Scientist: The target is an HPr family phosphocarrier protein from Nocardioides.

Target sequence: MTPKRSALGEPEPEPDEPGPSDQGGSASPTHASVTLTLINPTGLHARPAAQLATALGQLDAEVVVAANGRTADGASSLELLTLGTEQGSEITVSASGPDAQRAVDTARTLVEDGFGELEQDQPAT

Starting minibinder: MSKGYNKEEVKKILKEVGFTDEQTENGFDRYVKRRGQEEIEEDELEEILENASPEVLEYYLKNKNS

Here is the predicted structure of the unmutated complex.
Amino acid sequence: MTPKRSALGEPEPEPDEPGPSDQGGSASPTHASVTLTLINPTGLHARPAAQLATALGQLDAEVVVAANGRTADGASSLELLTLGTEQGSEITVSASGPDAQRAVDTARTLVEDGFGELEQDQPAT
Amino acid sequence: MSKGYNKEEVKKILKEVGFTDEQTENGFDRYVKRRGQEEIEEDELEEILENASPEVLEYYLKNKNS
């Protein structure tokens, strides 16, 4: 009687297990999030807060900005001012809706440009 | 009863820190709606100004204590 080798039979590798890893297949993200570090000298000072809120308010997404243990409506310049951020502060931008990824991309671009404050020139009137 | 600031008053003050009327109106409307208010309270406005422009806040505070 030949001993069976079923324990060592070719392990069925076919996990028709679909790589259901959530990587890919999403055509239209409904949620996006990013953590950014403020590099401009004033952080979310008056002009940066107004720029961010204006840009985010034009998008079809609900955006929350978190910093210093607080949260703010990303489309409300006044709430953004309450976060009390400064240069070097981290903010987390979370967006939901059809434009969620665009909202995150917009915030990243503004932060990386330092809201136009990285040079000594003031934005011209 | 504490002093409340209406949208027009807030627009006038925030213009000193570089806000356009449109930016202030949008921020104001969302702020008061979220808080269930019609005006921004004085202490809330002072916090906003402190973060927006400490120099404008200092000037505002000195002028209100004449």

Colleague: All structures and outcomes here are computer predictions, with no binding measured.

Scientist: What happens when the binder takes p.Asn26Asp, p.Arg34Ala and p.Glu47Val?

Colleague: The modelled interaction is essentially unchanged, so the starting design stays. The binder gives up Asn26's hydrogen bond to the target's Ala75 backbone, and the salt bridges from Arg34 to target Glu79 and from Glu47 to target Arg70. The replacements only graze the surface, and the contacts don't explain why this costs so little.

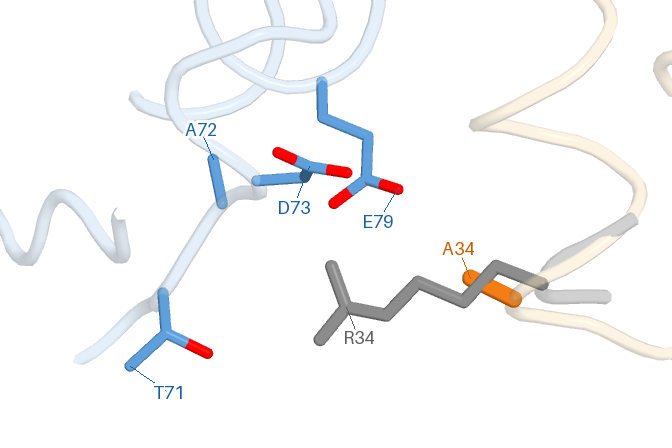
Binder edit p.Arg34Ala near target Asp73 and Glu79, with the old side chain gray, the new one orange and target residues blue. Throughout, dashed lines are the polar contacts of just the one model drawn; the discussion ignores those that don't recur across predictions.

Scientist: What about p.Phe19Met with p.Gln23Glu?

Colleague: The modelled interaction gets stronger, and both edits carry forward. In a binder loop, Phe19 lay against target Ala46, Ala50 and Ser77, whereas the flexible Met19 brushes Ser77, Leu78 and Leu81. In helix 2, Glu23 touches target Ala50 more lightly than Gln23 did. These looser contacts offer no clear reason for the gain.

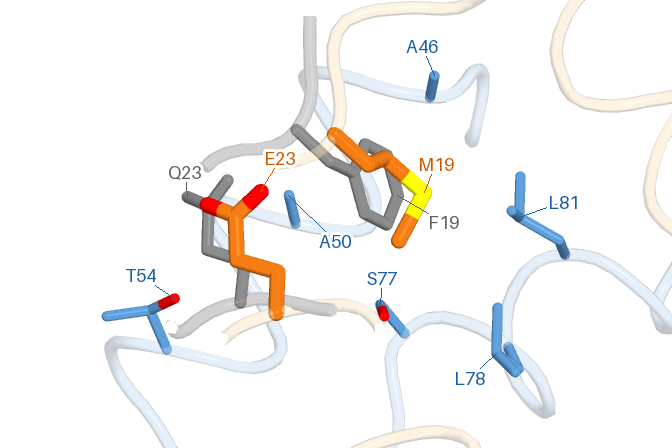
Edits p.Phe19Met and p.Gln23Glu beside target Ala46, Ala50, Ser77 and Leu78.

Scientist: And p.Arg34Leu, p.Arg35Lys and p.Glu47Trp?

Colleague: They give a weaker modelled interaction than the best design so far. Both binder arginines in helix 2 formed salt bridges with target Glu79, and neither replacement does. Trp47 gains packing against target Arg70, Thr82 and Gly84 and a hydrogen bond to the Thr82 backbone, but loses the salt bridge to Arg70. The new contacts apparently don't make up for the lost charge pairs.

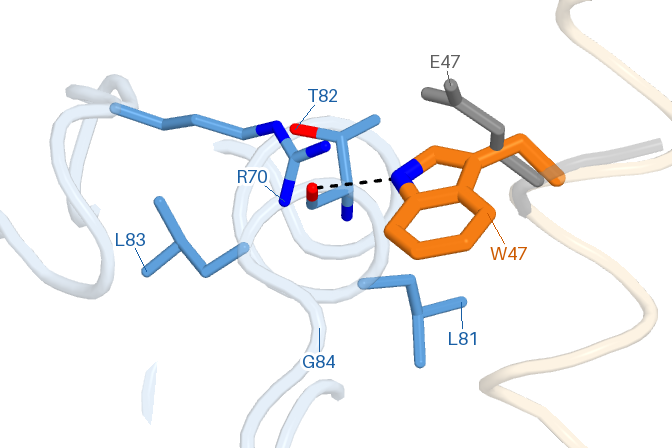
Edit p.Glu47Trp with target Arg70, Thr82 and Gly84.

Scientist: How does p.Phe28Val with p.Ile48Leu fare?

Colleague: The modelled interaction gets much weaker, and the binder can no longer be placed reliably. Binder Phe28 only skimmed target Leu78, while Ile48 in helix 3 nestled against Leu78, Leu81 and Thr82. Shrinking one side chain and reshaping the other may disturb the binder's core or its fit to that hydrophobic patch.

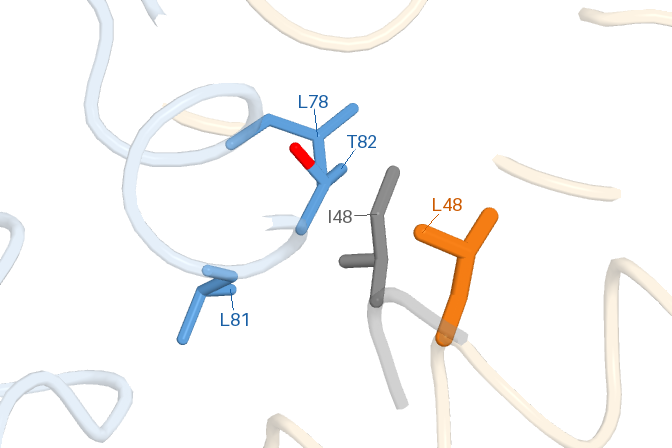
Edit p.Ile48Leu with target Leu78, Leu81 and Thr82.

Scientist: What does p.Arg34Glu do alone?

Colleague: It weakens the modelled interaction. Binder Arg34 had a hydrogen bond to target Thr71 and a salt bridge with Glu79, whereas glutamate puts a negative charge near target Asp73. Since alanine was tolerated here in the first design, repulsion may matter more than the missing bridge.

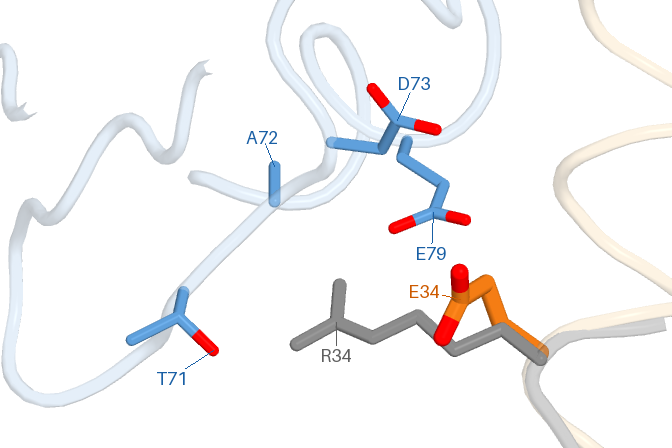
Edit p.Arg34Glu among target Thr71, Asp73 and Glu79.

Scientist: Next, p.Leu14Met and p.Ser53Asp?

Colleague: With these the modelled interaction strengthens, and both are kept. In the binder's first helix, Leu14 scarcely reached target Leu78, but the longer Met14 rests against it. Binder position 53, in a loop, makes no lasting contact with either side chain. Better hydrophobic packing is a plausible cause, though Asp53 could contribute indirectly.

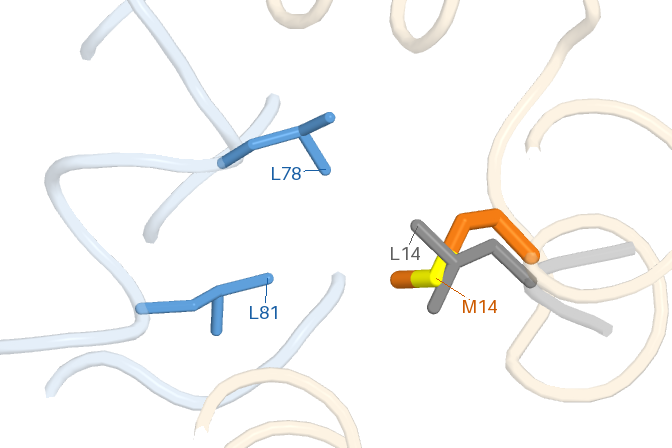
Edit p.Leu14Met beside target Leu78 and Leu81.

Scientist: What comes of p.Glu23Thr, p.Gly27Asp and p.Asn51Lys?

Colleague: A far weaker modelled interaction. Binder Gly27 made a backbone hydrogen bond to target Ser76. Asp27 adds contacts and hydrogen bonds along target Ser76 to Leu78, but may crowd a close approach that glycine allows. Thr23 loses Glu23's backbone hydrogen bond to target Ser77. Lys51 loses Asn51's bond to the target's Leu81 backbone and brings a positive charge near target Arg70. Any of these could be responsible.

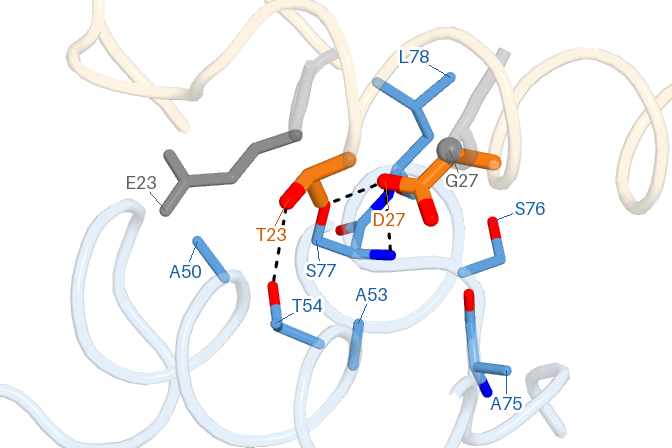
Edits p.Gly27Asp and p.Glu23Thr with target Ala50, Ser76, Ser77 and Leu78.

Scientist: And the pair p.Thr24Met and p.Ala52Val?

Colleague: The modelled interaction weakens sharply. Binder Met24 makes fuller contact with target Leu78 than threonine did, but Val52 keeps only Leu81, where Ala52 also met target Ala46. Binder Asn51 shifts its hydrogen bond from the target's Leu81 backbone to Thr82, and Glu23 loses its bond to target Ser77. The added bulk may push the binder out of position.

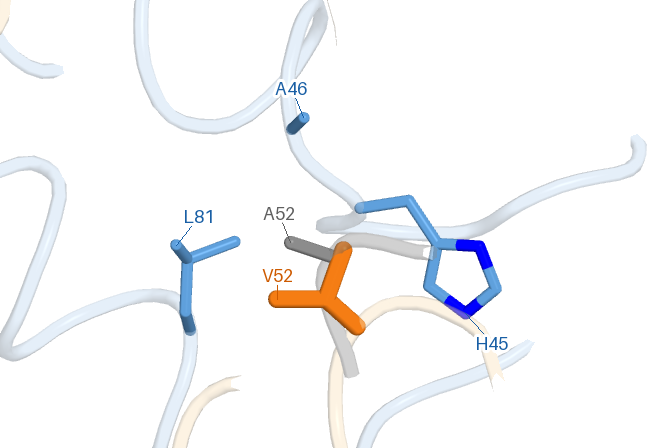
Edit p.Ala52Val near target His45, Ala46 and Leu81.

Scientist: How about p.Phe28Tyr with p.Arg30Glu?

Colleague: Here the modelled interaction gets weaker. Binder Tyr28 skims target Leu78 just as phenylalanine did. Arg30 in helix 2, however, paired with target Asp73 and lay along Ala75 and Ser76, and Glu30 replaces that attraction with like charges. The reversal is the likelier cause, though it isn't isolated.

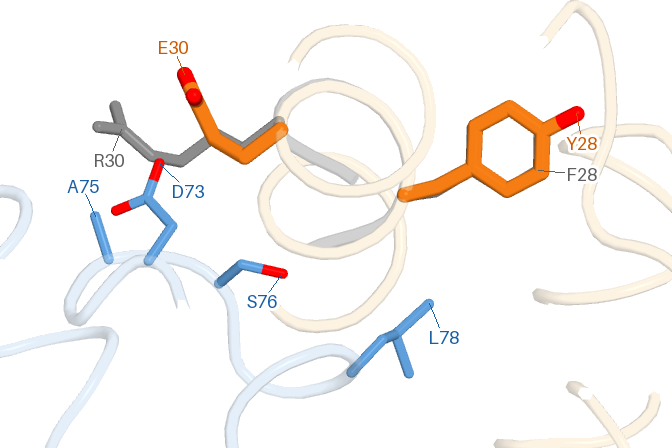
Edits p.Arg30Glu and p.Phe28Tyr with target Asp73, Ala75, Ser76 and Leu78.

Scientist: What do p.Met14Phe and p.Ala52Glu bring?

Colleague: The modelled interaction comes out weaker. Binder Phe14 reaches target Leu81 as well as Leu78, and Glu52 adds hydrogen bonds to target His45 and the Ala46 backbone. Meanwhile, binder Ile48 comes off target Leu78 and Asn51 lets go of target Leu81. The larger side chains seem to gain their contacts at the expense of helix 3's fit.

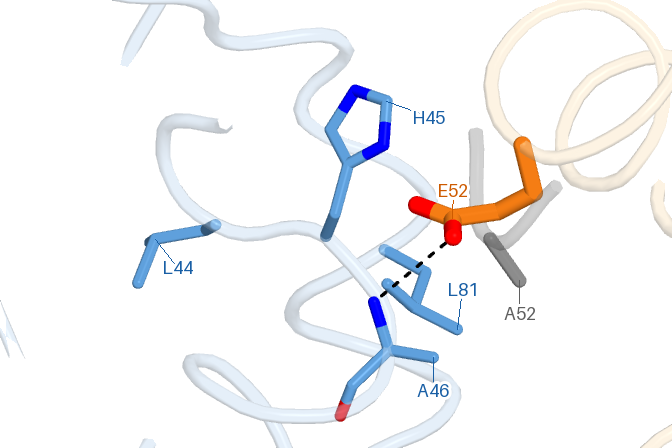
Edit p.Ala52Glu beside target His45, Ala46 and Leu81.

Scientist: Now p.Met1Gly, p.Tyr31Phe and p.Tyr60Trp?

Colleague: The modelled interaction gets stronger, making this the best design so far. Binder positions 1 and 60 stay clear of the target. Phe31 in helix 2 covers target Leu78 and Glu79 as tyrosine did, while binder Arg30 settles against target Asp73 and Arg34 gains contacts with target Ala72 and the Thr71 backbone. Dropping the hydroxyl may let the helix sit more snugly, but the other edits could share the credit.

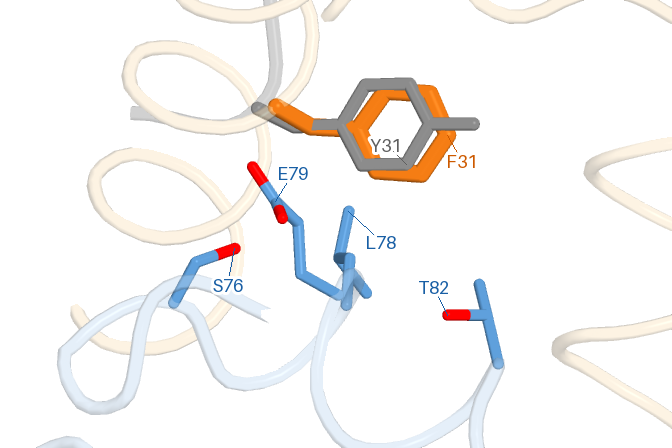
Edit p.Tyr31Phe with target Leu78 and Glu79.

Scientist: What is the effect of p.Glu16Lys?

Colleague: The modelled interaction holds about level, and the edit isn't kept. Neither side chain at this spot in binder helix 1 engages the target, which probably explains why reversing the charge matters so little.

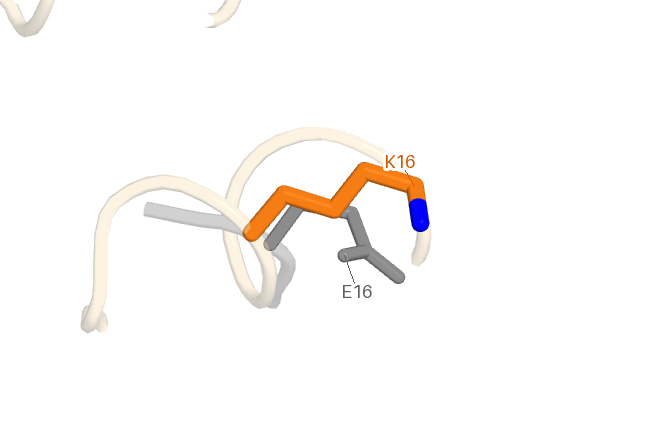
Edit p.Glu16Lys, with no target residue close enough to be drawn.

Scientist: And p.Ile48Phe?

Colleague: That makes the modelled interaction much weaker. Binder Ile48 fitted against target Leu78 and Leu81, while the ring meets Leu78 and Thr82 instead. Binder Phe31 also loses target Leu78, and Arg34 its hydrogen bonds to target Thr71. Together with the earlier leucine design, this suggests that the site depends on isoleucine's shape as well as its hydrophobicity.

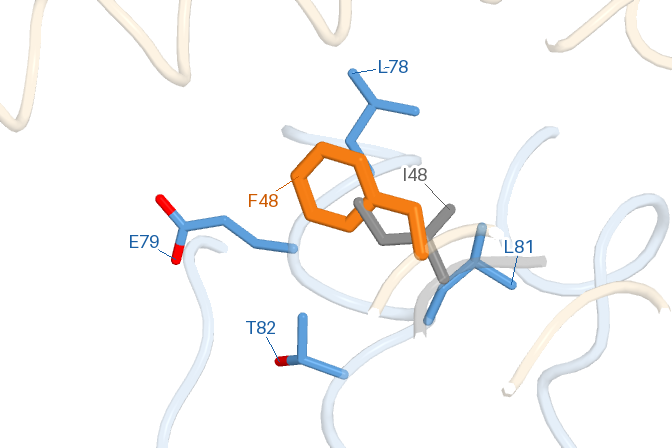
Edit p.Ile48Phe among target Leu78, Leu81 and Thr82.

Scientist: What follows from p.Arg30Phe and p.Asp53Ser?

Colleague: A large weakening of the modelled interaction. Binder Phe30 lies against target Gly57, Ala75 and Ser76 but cannot replace arginine's salt bridge with Asp73. Binder Phe31 again leaves target Leu78, and Arg34 loses target Thr71. Ser53 restores the starting residue, still without contact. Both replacements of Arg30 point to a need for its positive charge, though each came with another edit.

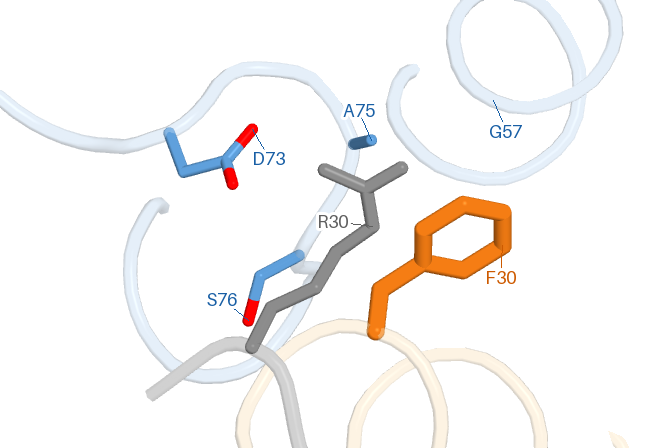
Edit p.Arg30Phe with target Gly57, Asp73, Ala75 and Ser76.

Scientist: How does p.Ser2Pro do?

Colleague: It strengthens the modelled interaction and carries forward. Neither residue contacts the target from the binder's N-terminal loop. Elsewhere, binder Met19 gains target Ala46, while Arg30 loses its packing against target Asp73 and Arg34 its bond to the Thr71 backbone. The same shifts accompanied p.Glu16Lys without any benefit, so they don't explain this result.

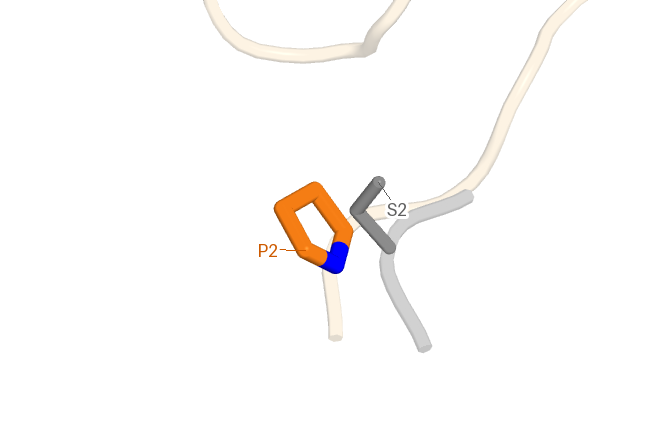
Edit p.Ser2Pro, with no target residue near enough to show.

Scientist: What about p.Val10His, p.Arg35Trp and p.Ala52Arg?

Colleague: The modelled interaction gets far weaker, with no dependable placement of the binder. Binder Val10 lightly touched target Leu78, Arg35 paired with target Glu79, and Ala52 sat against target Ala46 and Leu81, making a backbone hydrogen bond with Ala46. Arginine may be too large for that spot, but the lost salt bridge or the more polar His10 could also be responsible.

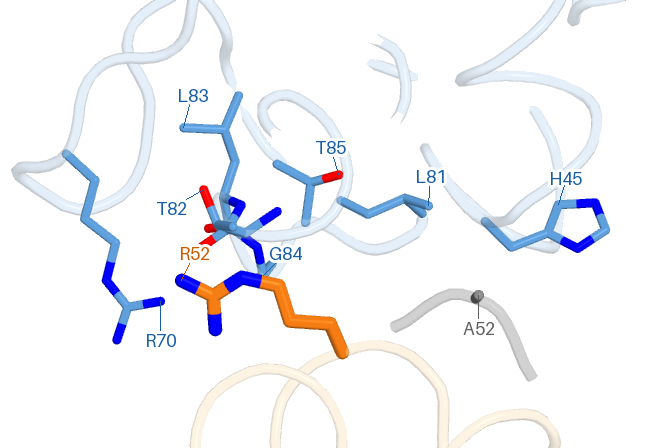
Edit p.Ala52Arg, overlaid on the earlier design's pose, near target His45, Arg70 and Leu81.

Scientist: And p.Phe31Tyr with p.Asn51Lys?

Colleague: The modelled interaction is again much weaker. Binder Tyr31 keeps target Glu79 but loses Leu78. Lys51 lies along target Leu81 and Gly84 without asparagine's hydrogen bond to the Leu81 backbone, and binder Ala52 slips off target Ala46. Tyrosine was present in earlier leading designs, while both Lys51 designs fare badly, so lysine is the likelier cause.

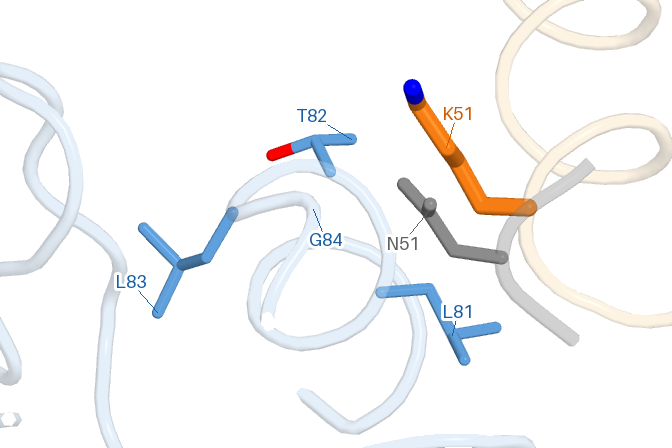
Edit p.Asn51Lys beside target Leu81, Thr82 and Gly84.

Scientist: What does p.Arg35Asn do?

Colleague: The modelled interaction weakens. Binder Arg35 lay against target Glu79 and formed a salt bridge, whereas the short, neutral asparagine hardly reaches it. Lysine also missed this contact earlier, suggesting that arginine's reach matters along with its charge.

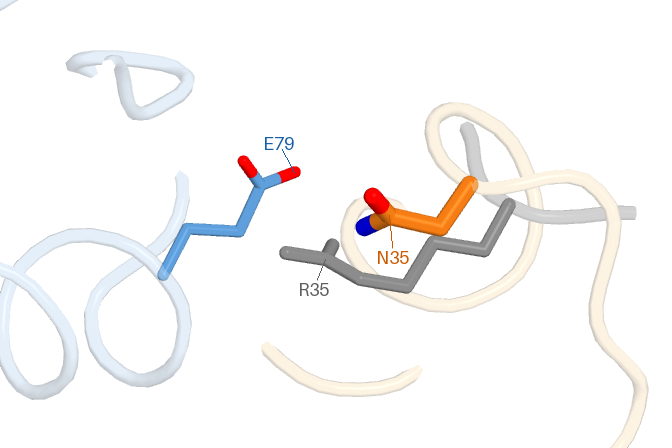
Edit p.Arg35Asn with target Glu79.

Scientist: Which design is best overall?

Colleague: The one combining p.Met1Gly, p.Ser2Pro, p.Leu14Met, p.Phe19Met, p.Gln23Glu, p.Tyr31Phe, p.Ser53Asp and p.Tyr60Trp. Its modelled interaction is much stronger than the starting design's, and its interface is predicted with confidence.

Final sequence: GPKGYNKEEVKKIMKEVGMTDEETENGFDRFVKRRGQEEIEEDELEEILENADPEVLEYWLKNKNS

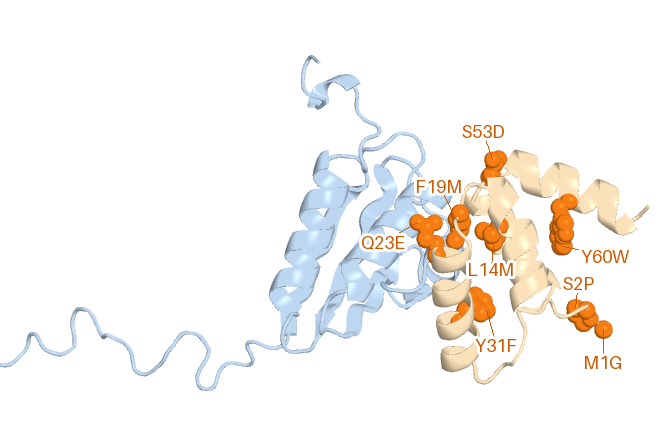
The whole final complex, with the target pale blue, the binder pale orange and side chains that differ from the start as orange spheres.

Scientist: So what does this target want from a binder?

Colleague: The predictions favor a closely fitted hydrophobic surface around the target's Leu78, Leu81 and Ala46, supplied by binder Met14, Val17, Met19, Phe31, Ile48 and Ala52. They favor arginines at binder positions 30, 34 and 35, facing the target's acidic Asp73 and Glu79. Small residues at binder positions 27 and 52 appear to let the backbones approach, while binder Glu23, Asn26 and Asn51 add hydrogen bonds to target Ser77, Ala75 and Leu81. Binder Glu47 pairs with target Arg70, though it, Asn26 and Arg34 were replaced together at no apparent cost.

The predictions disfavor acidic side chains near target Asp73 and, on the binder, a ring at 48, a shorter residue at 35 and probably lysine at 51 or extra bulk at 27 and 52. Much of this rests on combined edits, but the modelled interaction repeatedly gets weaker when new contacts displace the existing fit.